Tuning a minibinder against cytochrome c2

The target is cytochrome c2 from Rhodovulum adriaticum: VDVSGDAAAGEKAFRQCITCHVVVDDSGETLAGRNAKVGPNLYKVPGRHAGQIEGFRYSDSMSQAGQNGLVWVEEEFVKYVQDPTGYLREYLGDSKARGAMTHKVRKEDEAVDIYAYLASLGVHEE

The starting binder, our first reference, is: QTAEEIEEQAVDIFLELVEGGGLRENLERAVLEGQSDEDFEMFVDQESDDIVNELDEEVGLSAAAKRRLRRRLRRLYRRLIRAIKRRARRQ

Computed backbone of the complex, before any changes:
């Protein structure tokens, strides 16, 4: 995946994500976050198809986006985290869509850096 | 955009997240997997603030309205989490 941000800055910006998310690798080691289990594990989210982590219940809108082929490349991730529900509404063409993620990463620079940080922890291939 | 209508919108967002968004199932899993009370309170605080901020962007809210909505939303989330914990203990 292509990455344009600063992972060190992204680590700091990731603090806004830890109320719902962790980054836990395949061995069970926590790479980022505390112990939140409400949102999906973000390990290898860069390059991953949206809404497809097994064992996690996604919103109807996120599941539909994944079925339509949404992949978390940098541009799409950055747009999504800045306005998750607005992004899904535009992506699906459905003004009534609502995602489960309410939080908005309001600064584009932070969104770009968060993606870089997550990519530094792991990227999904294939 | 009366205060009553705004409060109803906040509750509707909460219900949509819980029933259509999969939040109930995710909270149930989090309880079974042992998420701490501290992490649940961090979740409740941030989720409540995020919903209030979304509404503030849409309709503009006074400081008093924000405080009132935040209290309402925190109460709803806490009640849901407590009910889930109670159910899990009754296996």
């Amino acid at each position: 995946v292509d990455v344009s941000g600063d992972a060190a800055a992204g680590e700091k910006a990731f603090r806004q994500c830890i109320t719902c998310h962790v980054v836990v690798d395949d061995s069970g080691e926590t790479l980022a976050g505390r112990n939140a289990k409400v949102g999906p594990n973000l390990y290898k989210v860069p390059g991953r198809h949206a809404g497809q982590i097994e064992g996690f219940r996604y919103s109807d809108s996120m599941s539909q986006a994944g079925q339509n082929g949404l992949v978390w490349v940098e541009e799409e991730f950055v747009k999504y985290v800045q306005d998750p529900t607005g992004y899904l509404r535009e992506y699906l063409g459905d003004s009534k869509a609502r995602g489960a993620m309410t939080h908005k990463v309001r600064k584009e620079d932070e969104a770009v850096d968060i993606y870089a940080y997550l990519a530094s922890l792991g990227v999904h291939e294939e | 955009q009366t205060a009553e209508e705004i409060e109803e919108q906040a509750v509707d967002i909460f219900l949509e997240l819980v029933e259509g968004g999969g939040l109930r199932e995710n909270l149930e899993r989090a309880v079974l997997e042992g998420q701490s009370d501290e992490d649940f309170e961090m979740f409740v605080d941030q989720e409540s603030d995020d919903i209030v901020n979304e509404l503030d962007e849409e309709v503009g809210l006074s400081a008093a309205a924000k405080r009132r909505l935040r209290r309402r939303l925190r109460r709803l989330y806490r009640r849901l989490i407590r009910a889930i914990k109670r159910r899990a203990r009754r296996q």

All structures and changes in binding described here come from computational prediction, not from laboratory measurement.

Binder Arg29 hydrogen-bonds to the backbone of target Lys37 and rests against target Phe56. Would R29W hurt how this binder sticks to the target?

No, it is predicted to have no real effect, and the reference stays. Trp29 only grazes target Gly55 and Arg57, which suggests that the arginine's contacts are dispensable.

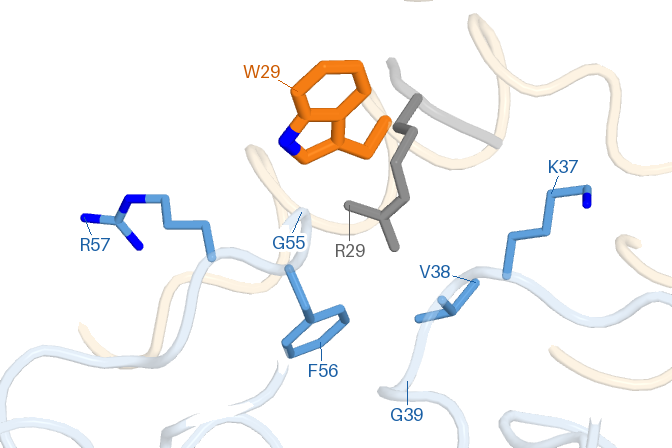
R29W near target Lys37, Gly55, Phe56 and Arg57, with the old side chain gray, the new one orange and target residues blue. Each close-up shows one of several predicted models, with close polar atoms joined by dashes; a bond that most other predictions lack is treated as absent in the text.

Gly21, in the binder's first helix, scarcely reaches target Ser59 and Ala100. For the G21L variant, in which direction does binding move, if at all?

Sharply upward, by prediction, and this variant becomes the reference. Leu21 lies against target Arg98 and Ala100, probably filling space that glycine, with no side chain, leaves empty.

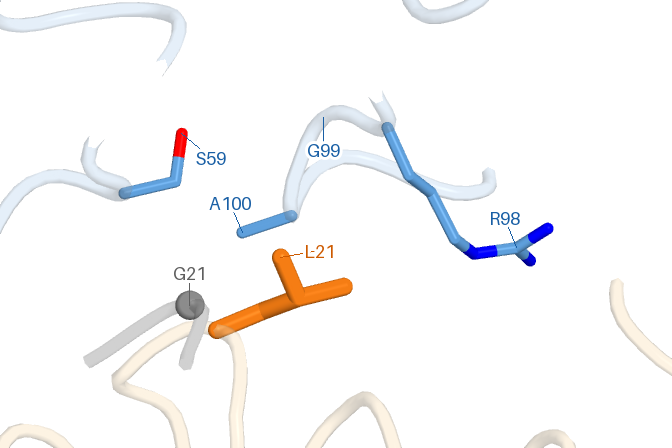
G21L beside target Ser59, Arg98 and Ala100.

Asp50, in the binder's third helix, touches target Thr102 and His103 and hydrogen-bonds to the histidine. Does the D50Q variant still hold onto the target as well as before?

No, it is predicted to hold on less well, so Asp50 stays. Gln50 hydrogen-bonds to both target residues, yet the added bonding brings no benefit. The site may prefer aspartate's charge or shorter reach.

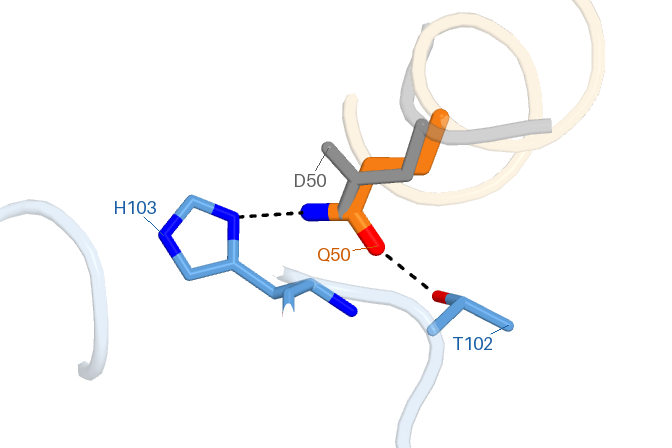
D50Q beside target Thr102 and His103.

Binder Gln35 touches target Ala36 and bonds to the target backbone at Lys37 and Val38. Binder Met42 covers target Ile18, Thr19 and Arg34, while binder Gln46 hydrogen-bonds to target Gln16 and Thr19. What is the impact of Q35P/M42E/Q46S on binding strength?

Predicted strength falls steeply, and the variant is dropped. No reliable binding arrangement emerges. Proline cannot replace glutamine's hydrogen bonds, and glutamate puts charge where methionine packed, but this variant alone cannot assign blame.

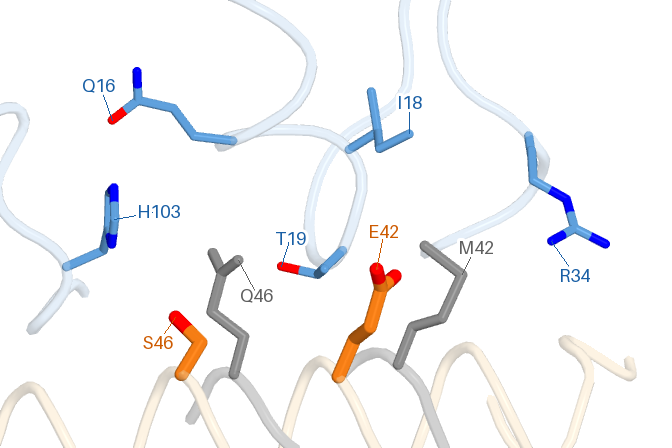
M42E/Q46S near target Gln16, Ile18, Thr19 and Arg34.

Binder Leu21 sits against target Arg98 and Ala100. Would L21E hurt the binder's grip?

No, the prediction is essentially unchanged, and the reference keeps leucine. Glu21 touches the same residues plus target Ser59. Occupying this space seems to matter more than being strongly hydrophobic.

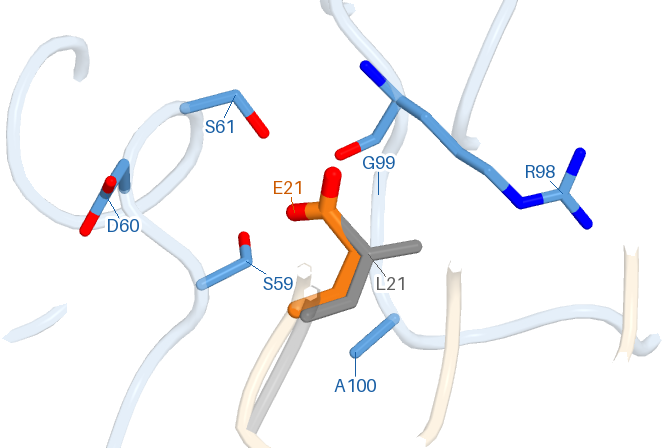
L21E beside target Ser59, Arg98 and Ala100.

Binder Leu21 meets target Arg98 and Ala100, binder Gln35 holds the target loop from Ala36 to Val38, and binder Asp50 bonds to target His103. Which way, if any, does L21Y/Q35D/D50L shift binding?

Far downward in the prediction, so the reference stands. The binder can no longer be placed with confidence. Leucine's inability to make Asp50's hydrogen bond may contribute, though the three effects cannot be separated.

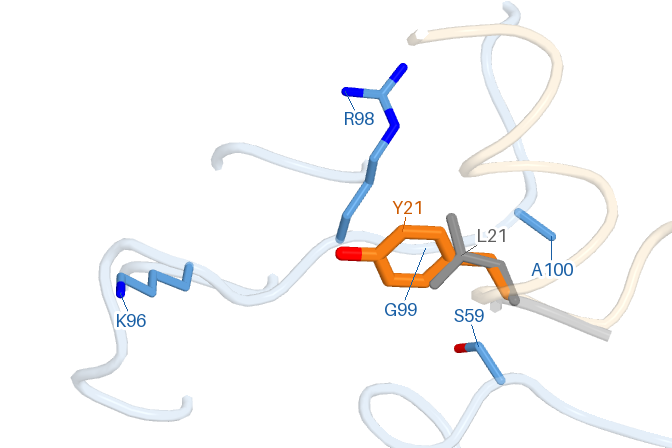
L21Y near target Ser59, Arg98 and Ala100.

Binder Leu17 contacts target Ala100 and Thr102, binder Ala30 nestles against target Lys37 and Val38, and binder Gln46 bonds to target Gln16 and Thr19. Does L17N/A30E/Q46H hold on as well as the reference?

No, it is expected to hold on far less well and is set aside. Its position on the target is uncertain. Glutamate might crowd the spot that suits a small alanine, but the other mutations could also be responsible.

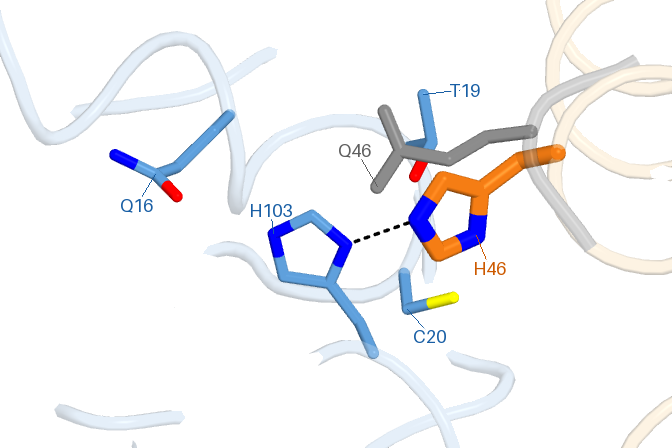
Q46H near target Gln16, Thr19 and His103.

Gly22, in the loop after the binder's first helix, just brushes target Arg57. How does G22E affect binding strength?

Computed strength decreases greatly, and glycine stays. Glu22 reaches target Ser59 and Ala100, but binder Leu17 loses target Ala100, binder Leu21 loses target Arg98, and binder Asn26 loses its bond to target Arg57. A side chain here appears to displace its neighbors.

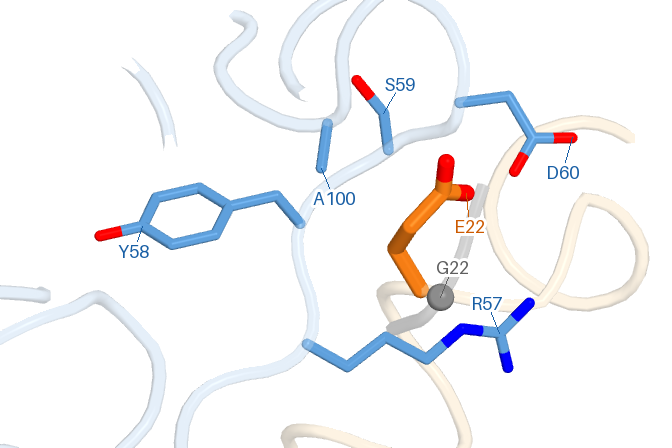
G22E beside target Arg57, Ser59 and Ala100.

Binder Glu16 forms a salt bridge with target Arg98, binder Leu23 skims target Val38, and binder Arg29 touches target Phe56 and bonds to the target backbone at Lys37 and Gly55. Would E16W/L23Y/R29E hurt binding?

Yes, it is predicted to hurt badly and is not kept. Trp16 meets target Thr85 and Arg98, Tyr23 meets target Ala100 and Thr102, and Glu29 hardly reaches target Arg57. Binder Leu17 and Leu21 again lose contacts, so the new packing may come at the expense of a better fit.

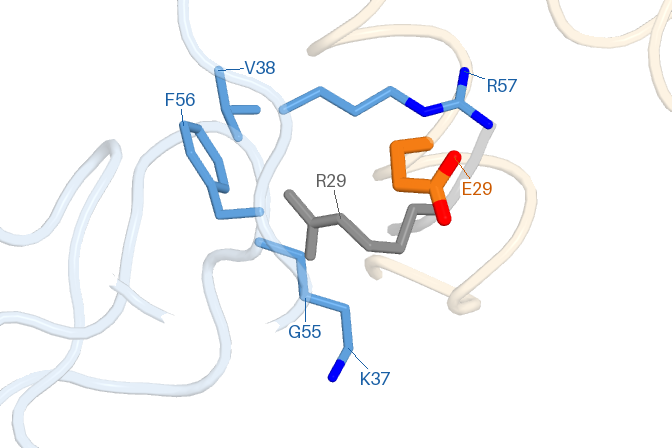
R29E near target Lys37, Gly55, Phe56 and Arg57.

Ile13, in the binder's first helix, makes only glancing contact with target Arg98. For the I13D variant, what is the direction of any change in binding?

Slightly upward, as modelled, making this the new reference. Asp13 also stays at the fringe of that arginine, and binder Glu54 loses its salt bridge to it. The contacts do not explain the gain, although longer-range charge attraction might.

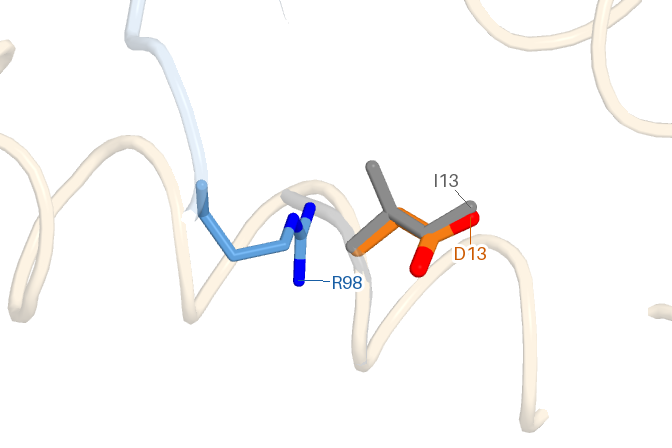
I13D near target Arg98.

Binder Leu17 leans on target Ala100 and Thr102. Does the L17Q variant hold on as well as before?

Yes, about as well by prediction, and leucine is retained. Gln17 hydrogen-bonds to target Thr102 and the backbone of target Ala100, so polar bonding apparently can replace nonpolar packing here.

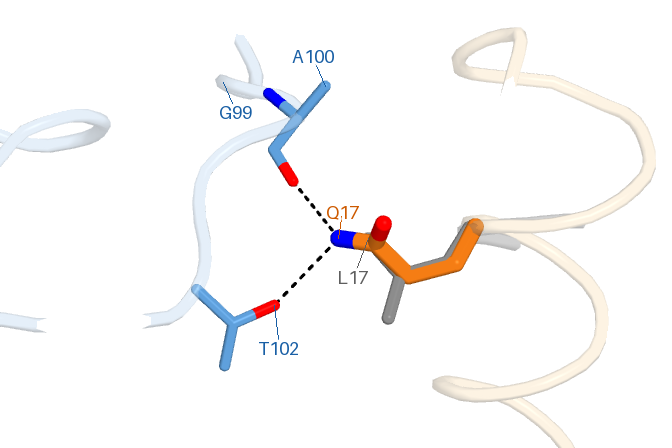
L17Q beside target Gly99, Ala100 and Thr102.

Binder Gly22 still has only faint contact with target Arg57. What does G22Y do to binding strength?

Predicted strength drops sharply, and the reference is unchanged. Tyr22 lies against target Ser59, Gly99 and Ala100 and bonds to the backbone of target Arg98, while binder Leu17 and Leu21 both lose target Ala100. Since glutamate and tyrosine fare alike, glycine's small size or backbone flexibility is probably what matters.

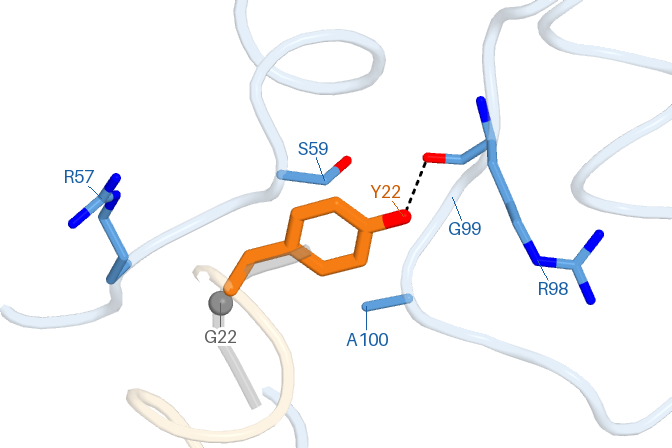
G22Y beside target Ser59, Arg98, Gly99 and Ala100.

In the binder's third helix, Phe43 rests on target Cys20 and Val38, Gln46 bonds to target Gln16 and Thr19, and Glu47 bonds to target Thr102. Would F43I/Q46N/E47V hurt how the binder sticks?

Yes, severely according to the prediction, and the variant is discarded. There is no trustworthy complex to inspect. Shortening three neighboring side chains may strip away packing and hydrogen bonds together.

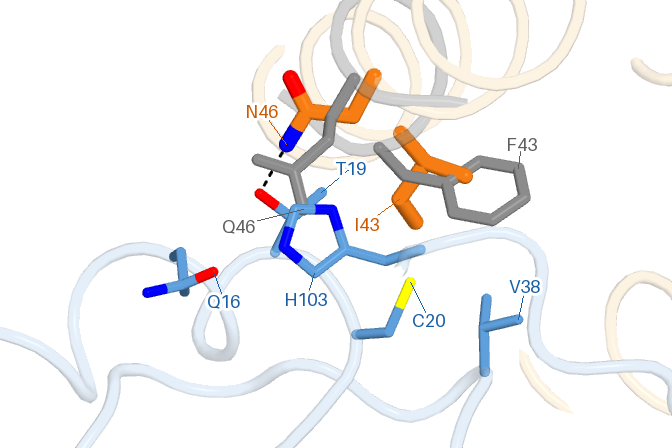
F43I/Q46N near target Gln16, Thr19, Cys20 and Val38.

Binder Glu25 lies against target Arg57, binder Gln46 bonds to target Thr19 and the backbone of target Gln16, and binder Glu57 forms salt bridges with target Lys104 and Arg106. In which direction, if any, does E25Q/Q46S/E57D move binding?

Upward: predicted binding improves slightly, and all three mutations enter the reference. Gln25 and Asp57 keep their predecessors' contacts, while Ser46 keeps target Thr19 but lets go of target Gln16. These contacts offer no clear reason for the gain, and no single mutation can take the credit.

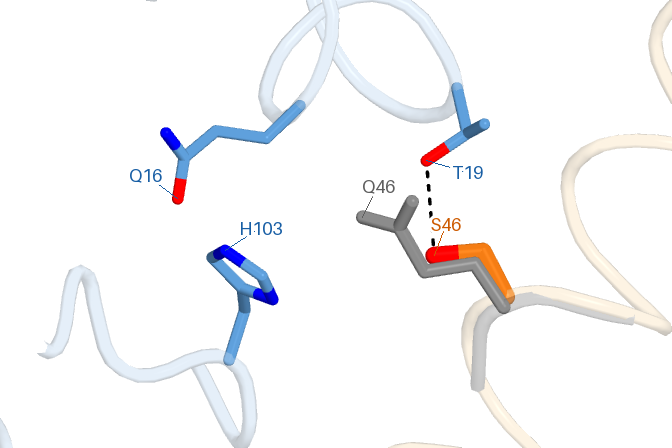
Q46S near target Gln16, Thr19 and His103.

Binder Ala30 and Gln35 together hold the target loop from Ala36 to Val38, and binder Glu47 bonds to target Thr102. Does A30K/Q35L/E47L keep as good a hold?

No, its predicted hold is much weaker, and it is not carried forward. How it would sit on the target is unresolved. Neither leucine side chain can hydrogen-bond, and lysine may be too large for alanine's place; any of these could contribute.

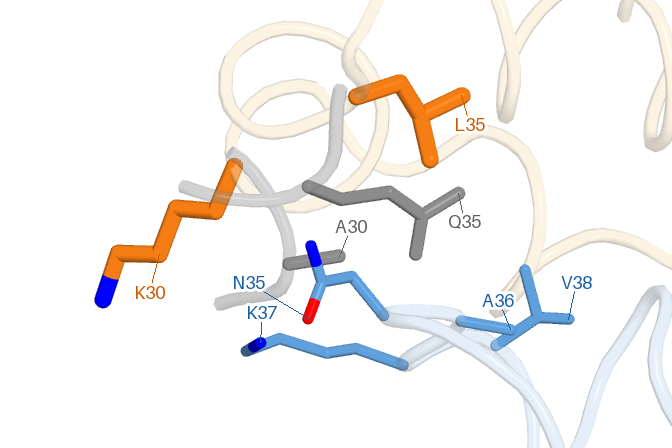
A30K/Q35L near target Asn35, Ala36, Lys37 and Val38.

Binder Asp39 touches target Arg34 and Asn35, forming a salt bridge with the first and bonding to the backbone of the second. What impact does D39E have on binding strength?

Modelled strength decreases slightly, so aspartate stays. Glu39 keeps the salt bridge but loses the backbone hydrogen bond, suggesting that length matters here even when charge is preserved.

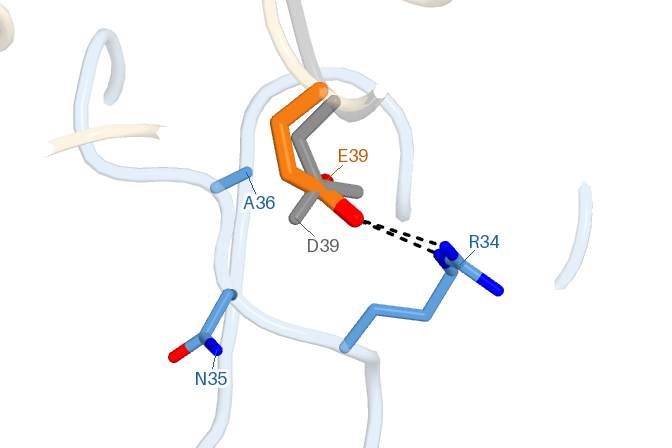
D39E beside target Arg34, Asn35 and Ala36.

Binder Gln35 contacts target Ala36 and Lys37, binder Met42 covers target Ile18, Thr19 and Arg34, and binder Asp57 pairs with target Lys104 and Arg106. Would Q35P/M42E/D57E hurt binding?

Yes, a large loss is predicted, and the reference stands. Again no dependable placement is found. Because Glu57 served in earlier references and Ser46 serves in this one, the shared Q35P/M42E pair is the likely cause both here and in Q35P/M42E/Q46S.

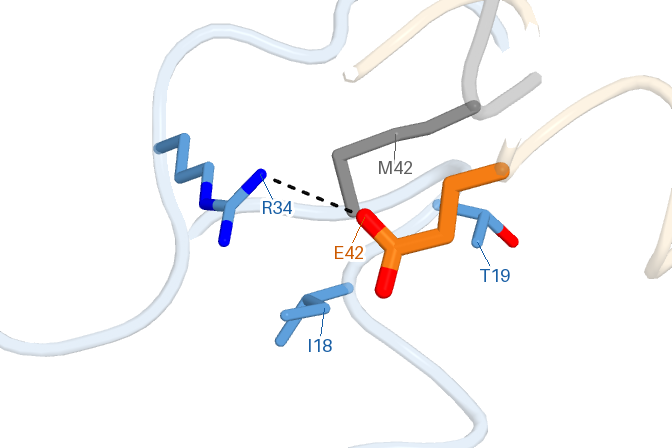
M42E near target Ile18, Thr19 and Arg34.

Asn26, in the binder's second helix, fits against target Phe56 and Arg57 and bonds to the latter's backbone. For the N26Y variant, which way does binding go, if it changes?

Steeply downward, as computed, and asparagine is kept. Tyr26 touches target Phe56 and Ala100 and bonds to the target backbone at Arg57 and Ser59. However, binder Leu17 and Leu21 lose target Ala100, so the large ring probably pushes the first helix out of place.

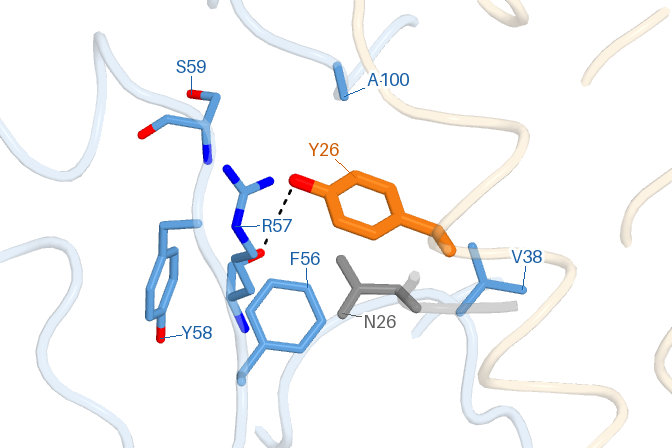
N26Y beside target Phe56, Arg57, Ser59 and Ala100.

The best design overall carries I13D/G21L/E25Q/Q46S/E57D. It is predicted to bind far better than the starting binder, with moderate confidence in the modelled interface. Its sequence is: QTAEEIEEQAVDDFLELVEGLGLRQNLERAVLEGQSDEDFEMFVDSESDDIVNELDDEVGLSAAAKRRLRRRLRRLYRRLIRAIKRRARRQ

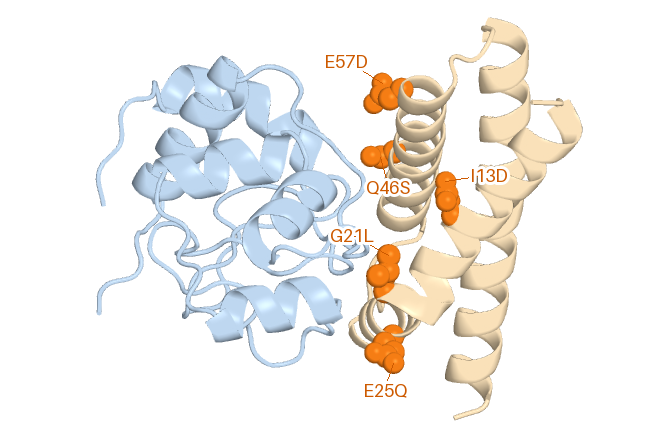
The final complex, with the target pale blue, the binder pale orange and side chains that differ from the start as orange spheres.

Against this mostly looped target surface, the predictions favor a side chain at binder position 21 that reaches target Arg98 and Ala100. Leucine gives the one large gain, and glutamate does about as well. Nearby on the binder, they favor glycine at 22 and a compact asparagine at 26, accept leucine or glutamine at 17, and mildly prefer aspartate to isoleucine at 13.

Along the binder's third helix, the predictions favor short acidic side chains: Asp39 at target Arg34 and Asn35, and Asp50 at target His103. Either acid at binder position 57 pairs with target Lys104 and Arg106, and either serine or glutamine at 46 bonds to target Thr19. The binder's small Ala30, nonpolar Met42 and Phe43, and hydrogen-bonding Gln35 and Glu47 look worth keeping, though that evidence comes only from combined mutations. Above all, the predictions favor avoiding extra bulk at binder positions 22 and 26, where new contacts come at the cost of the first helix's fit against the target.